The target was subunit IIA of a PTS lactose/cellobiose transporter from Bacillota. Its site was a largely helical surface, with exposed hydrophobic side chains among polar and charged ones.

Target sequence: MNEKDAEKAMELIYIAGNAKSIALQAIMLAEGGKIKEAREKYKESKEELHKAHEIQTGLLNREVNGETIEKTILLIHAQDHFMSASTVIELTERFIKIYENK

Starting minibinder, 70 residues: MSTLEELEAMFRMAVRARDATKELVRQLSIRAGLSPGGTQEAVDFMAGTFNVFIADVALMIEEQRRREAQ

A model of the two together, with the target as the first chain:
């Protein structure tokens, strides 16, 4: 993996973490009764996750050439962060609905 | 680290990430008042994506072990 691809993988980790943090803020807003604000934060989390998804797609579409082990380690680490963020965000609207109906 | 050792480290990393996310989802579910069954459903939904990926890494480890045994 060249230096530019490694930087993109690290960027993916950062953006995925940020997307998850925004989603957690959305859930906290809903817990506090601020449902409209929670839905706006949820929208922001999805937009941030979309940026991470674009980076992930770009990295996964590249051919591996001579750097398989190092690229694989970094990509799997970045993939772990993306999957964590994606799954939490997919549940975020469900949590908002739960609090909305309380 | 050897290729096998690196794959094994990546497997453990993915399992740790899944388990940390499971605990987060469990705590969010309990705080939201989901029943134990509803909590388990949310946890299972989240873990499913991780478990497919973890299984793929496990297959890579098994194949690498066979190559190194030859």
């Amino acid at each position: 993996m060249n230096e530019k691809d490694a930087e993109k993988a690290m960027e993916l980790i950062y953006i995925a973490g940020n997307a998850k943090s925004i989603a957690l803020q959305a859930i906290m807003l809903a817990e506090g009764g601020k449902i409209k604000e929670a839905r706006e934060k949820y929208k922001e989390s999805k937009e941030e996750l979309h940026k991470a998804h674009e980076i992930q797609t770009g990295l996964l579409n590249r051919e591996v050439n001579g750097e398989t082990i190092e690229k694989t380690i970094l990509l799997i680490h970045a993939q772990d962060h993306f999957m964590s963020a994606s799954t939490v965000i997919e549940l975020t609207e469900r949590f908002i609905k739960i609090y909305e109906n309380k | 680290m050897s290729t096998l050792e690196e794959l094994e480290a990546m497997f453990r990393m993915a399992v740790r990430a899944r388990d940390a996310t499971k605990e987060l989802v469990r705590q969010l579910s309990i705080r939201a008042g989901l029943s134990p069954g509803g909590t388990q459903e949310a946890v299972d939904f989240m873990a499913g994506t991780f478990n497919v990926f973890i299984a793929d890494v496990a297959l890579m480890i098994e194949e690498q072990r066979r190559r190194e045994a030859q």

The binder's first helix ran from target I76 and H77, past S84, to F95 and Y99. Its second helix laid F45, F50 and F53 along the target's surface between I76 and L91. Every structure and binding effect described here was computed, not measured. Each round altered the best design so far, called the template.

## Round 1: A32S

Versus the template, the A32S variant was predicted to be the weaker binder. Binder A32, at the end of helix 1, had nestled against target F95 and Y99, with backbone hydrogen bonds to Y99 and K102. The variant could not be placed reliably, but a hydroxyl may have suited this aromatic niche poorly.

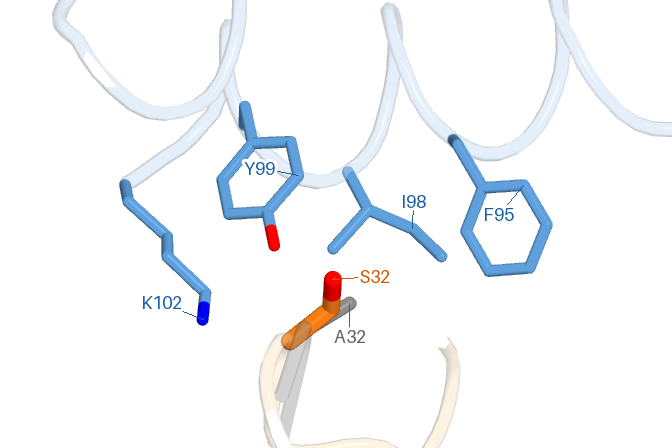
A32S overlaid on the earlier pose, with the old side chain gray, the new one orange, and target F95, I98, Y99 and K102 blue. Throughout, dashed lines are the polar contacts of just the one model drawn; the text counts only contacts that most of the models share.

## Round 2: R31K

R31K gave a predicted loss of affinity. Binder R31, in helix 1, had rested against target E31. Lysine kept the charge but yielded no dependable pose, suggesting that arginine's reach or broad guanidinium group mattered.

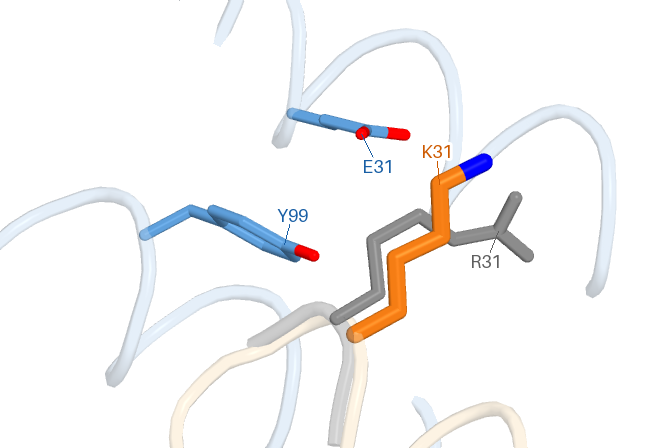
R31K with target E31 and Y99.

## Round 3: T3R

Modelled binding improved with T3R, and the change was kept. Binder T3, early in helix 1, had made no consistent contact, while arginine just grazed target K71. So faint a contact between like charges did not explain the gain.

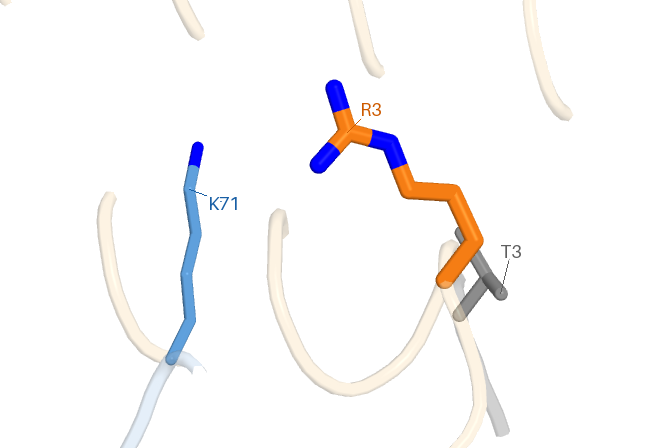
T3R near target K71, with the old binder overlaid on the new pose.

## Round 4: S29T

By the model's reckoning, the S29T variant was a far weaker binder than the template. Binder S29, in helix 1, had only brushed target F95, and the variant's placement was uncertain. Threonine's branch may have crowded the site or strained the helix, though the old contact hardly accounted for so large a loss.

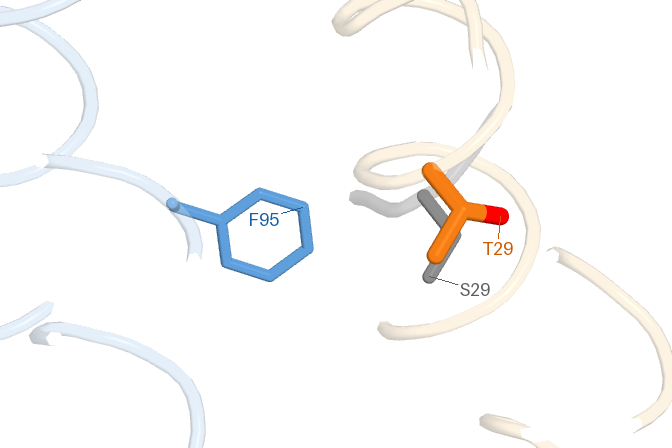
S29T beside target F95.

## Round 5: V25Y and F45D

With V25Y and F45D in place, the binder was predicted to fall far below the template. Binder V25 in helix 1 and F45 in helix 2 had both covered target L91, with F45 also against target E90. No trustworthy pose emerged. Tyrosine may have been too bulky, and aspartate may have repelled E90, but their effects were not separated.

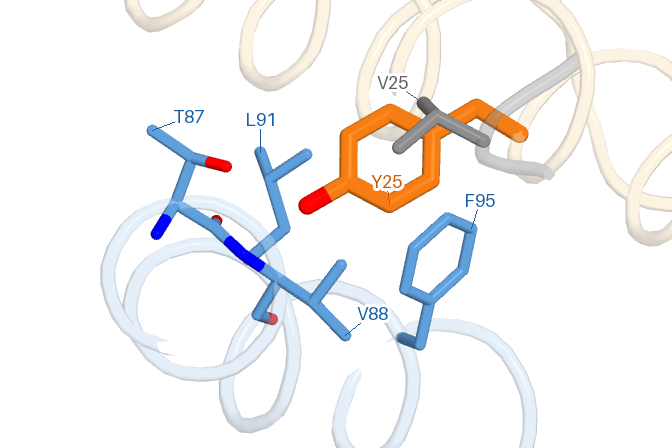
V25Y overlaid on the earlier pose, with target T87, V88, L91 and F95.

## Round 6: F53M

Compared with the template, the F53M variant was expected to bind much more weakly. Binder F53, in helix 2, had leaned on target M83, and methionine left the complex unresolved. A flexible hydrophobic chain apparently could not replace the broad, rigid ring.

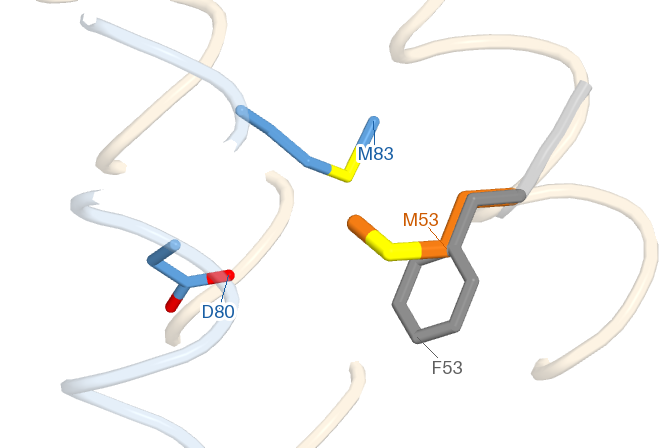
F53M with target D80 and M83.

## Round 7: F53V

F53V brought a large loss in predicted affinity. The variant had no reliable docking, and valine was probably too short to reach target M83 as the ring had. Hydrophobicity alone again seemed insufficient.

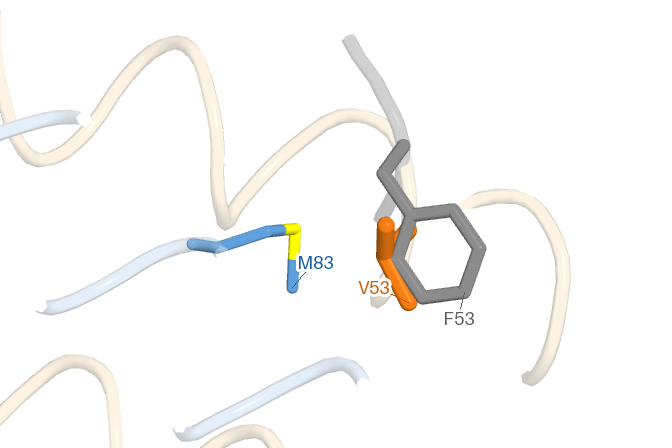
F53V beside target M83.

## Round 8: T49P

Computed binding improved with T49P, which joined the template. Both threonine and proline at this helix 2 position lay against target T87, so the contacts left the gain unexplained. Proline usually disrupts helices, but here it might have favored a useful bend.

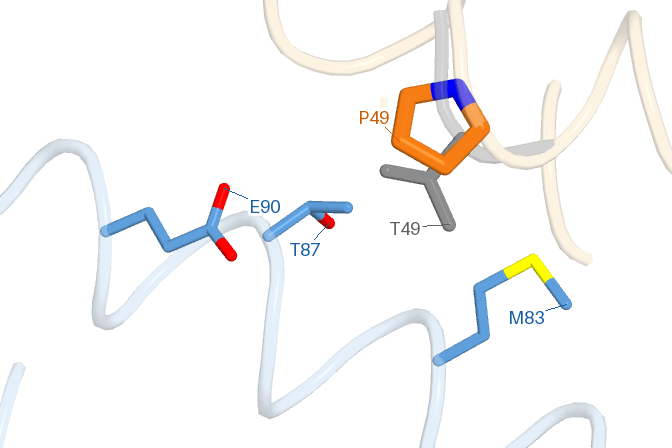
T49P with target M83, T87 and E90.

## Round 9: A14S

The model rated the A14S variant about as good a binder as the template, which stayed unchanged. Binder A14, in helix 1, had skimmed target D80, and serine hydrogen-bonded to it. Binder M10, A42 and F53 gained contact with target I73, L91 and I76 respectively, while binder M13 lost I76. The new bond perhaps only repaid the cost of shedding water.

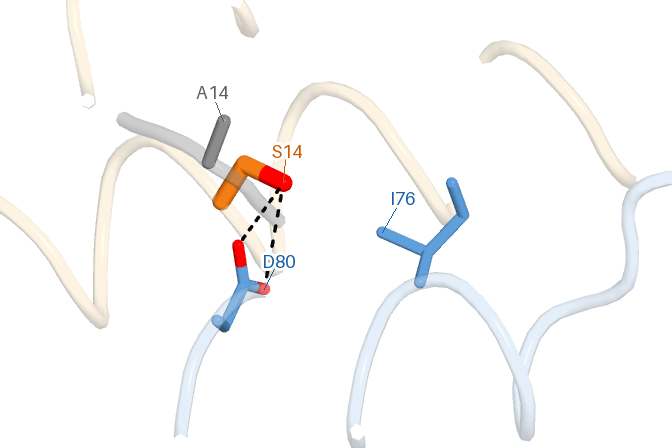
A14S with target I76 and D80.

## Round 10: M60D

Carrying M60D, the binder outperformed the template in the prediction and replaced it. Binder M60, in helix 2, had lacked a stable partner, whereas aspartate formed a salt bridge with target K71, the likely source of the gain. Binder R3 also gained a hydrogen bond to the K71 backbone, and binder M10 settled against target K71 and T72, although binder R31 slipped off target E31.

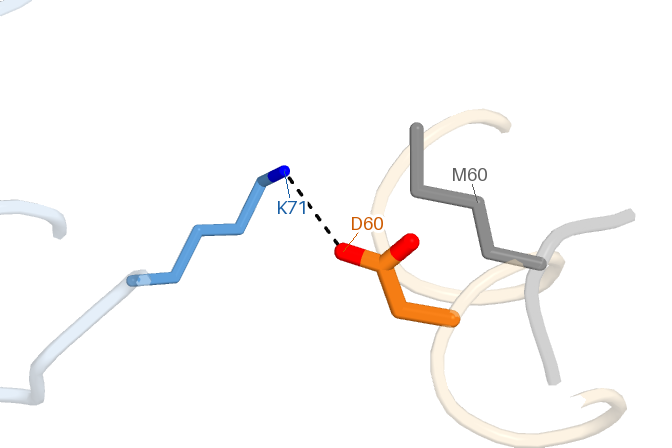
M60D beside target K71.

## Round 11: A42L

Versus the template, the A42L variant was predicted to bind about equally well, and it was not kept. Binder A42, in helix 2, had contacted target L91, and leucine reached F95 too. The extra contact may have added little because other binder residues already covered both.

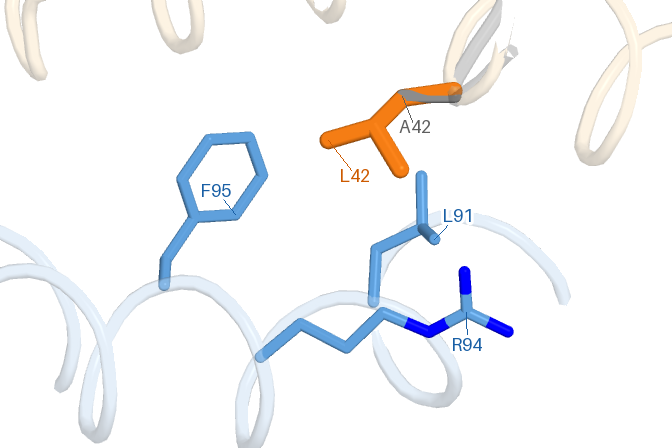
A42L with target L91, R94 and F95.

## Round 12: F53P

F53P led to a steep drop in computed affinity. In this template binder F53 had spanned target I76, Q79 and M83. The variant gave no credible pose. Proline may have distorted helix 2, but loss of the aromatic ring was common to all three replacements and seemed the simpler explanation.

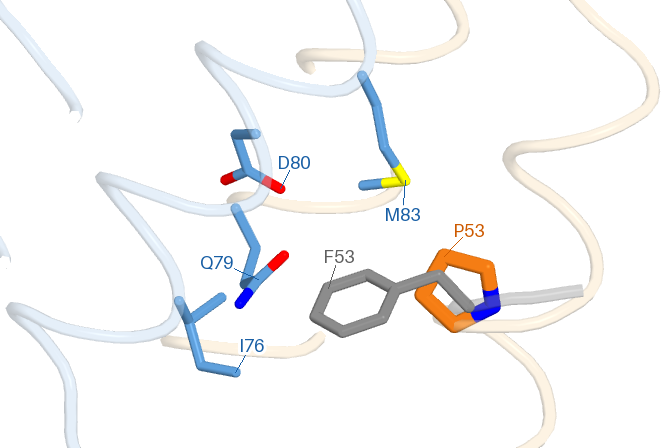
F53P overlaid on the earlier pose, with target I76, Q79, D80 and M83.

## Round 13: F50Y

Predicted binding worsened sharply with F50Y. Tyrosine kept this helix 2 residue's packing against target M83 and S84 and added hydrogen bonds to the backbone of D80 and S84. Binder R31 regained target E31, while binder A42 lost target L91. These contacts did not explain the drop, though burying a hydroxyl in a tight space may have cost more than its bonds returned.

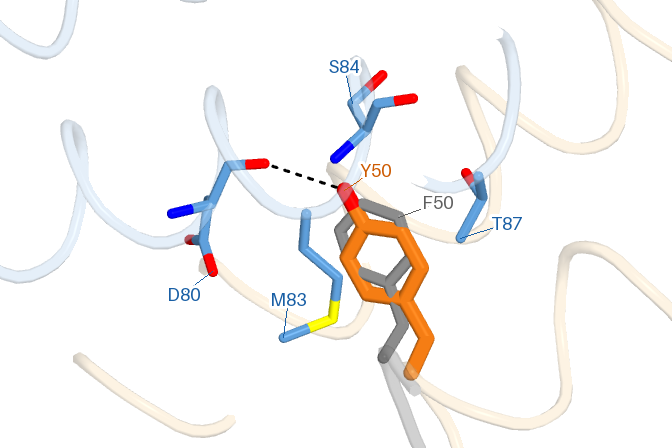
F50Y with target D80, M83, S84 and T87.

## Round 14: M46A and V57L

By the model's estimate, the variant with M46A and V57L was a stronger binder than the template, and both helix 2 changes were carried forward. Binder M46 had pressed against target T87, which alanine scarcely reached. Binder V57 had made no lasting contact, while leucine lightly met target K71. Binder A42 lost target L91. Relief of crowding or better helix formation could have helped, but neither change could be credited alone.

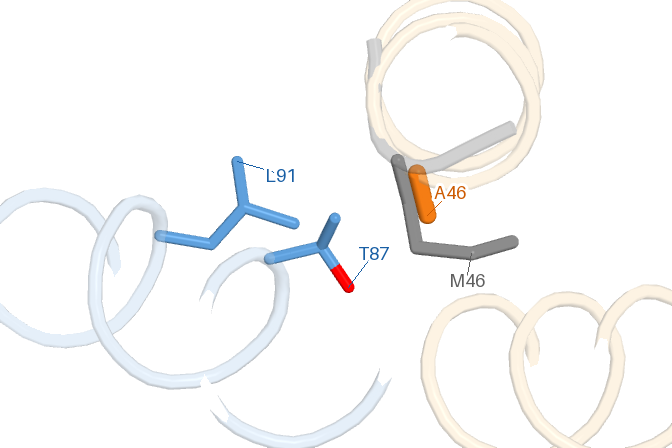
M46A with target T87 and L91.

## Round 15: V25E

With V25E in place, the binder was expected to underperform the template by a wide margin. Binder V25 had sat against target L91, and the variant could not be positioned with confidence. Burying a charge there was probably costly, consistent with a need for a compact nonpolar residue.

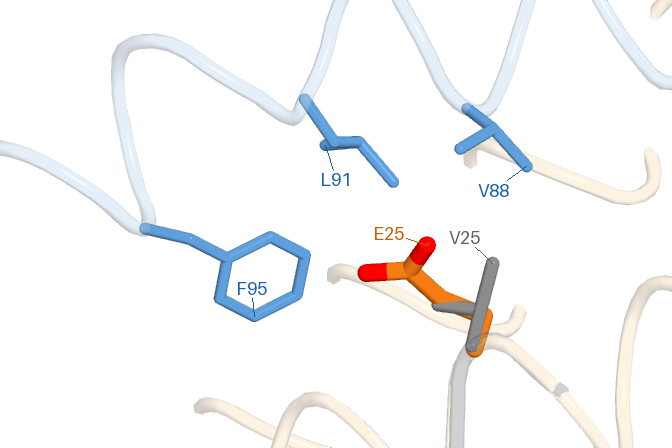
V25E overlaid on the earlier pose, with target V88, L91 and F95.

## Round 16: M10E and L34V

Against the template, the variant with M10E and L34V was the weaker binder in the model. In helix 1, binder E10 retained methionine's contacts with target T72, I73 and I76 but lost K71. In the binder's loop, V34 only grazed target I98, where leucine had packed. Binder S29 gained contact with target F95. Either change could have thinned the hydrophobic cover.

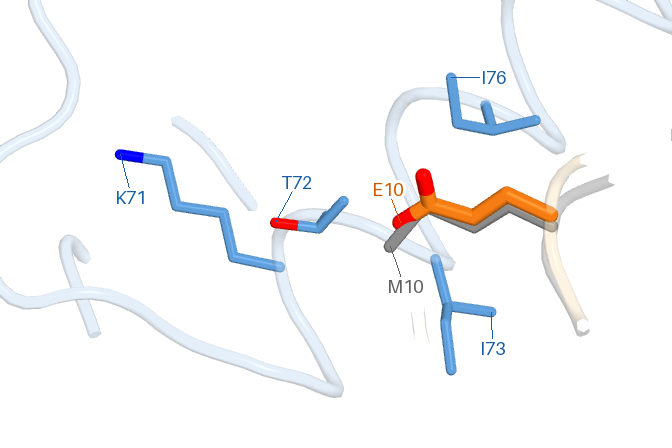
M10E with target K71, T72, I73 and I76.

## The best design and the target's preferences

The round 14 design ranked highest, with predicted binding far better than the start. It carried T3R, M46A, T49P, V57L and M60D.

Final sequence: MSRLEELEAMFRMAVRARDATKELVRQLSIRAGLSPGGTQEAVDFAAGPFNVFIADLALDIEEQRRREAQ

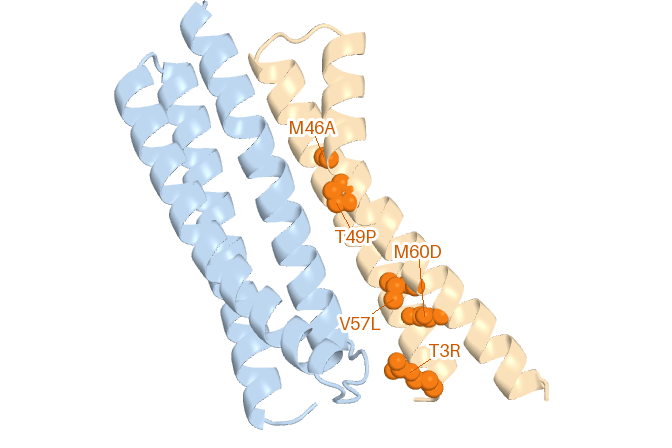
The final complex, with the target pale blue, the binder pale orange and side chains that differ from the start as orange spheres.

The predictions favored a nonpolar core on the binder: phenylalanine at 50 and 53 around target M83, compact V25 alongside F45 on target L91, and small A32 against target F95 and Y99. Binder M10 and L34 extended this surface, though they, like F45, were changed only in pairs. Binder L28 on target L24, I27 and F95, and the hydrogen bond from binder T21 to target S84, persisted untested.

At the edges, the model preferred binder R31 opposite target E31, and binder D60 and R3 at the side chain and backbone of target K71. In the binder's second helix it also favored P49, and A46 together with L57, for less clear reasons.

The predictions argued against removing the binder's ring at 53, adding a hydroxyl at 32 or 50, placing an acidic residue at 25, or enlarging S29 to threonine. An extra hydrogen bond at 14 or extra packing at 42 brought no predicted advantage.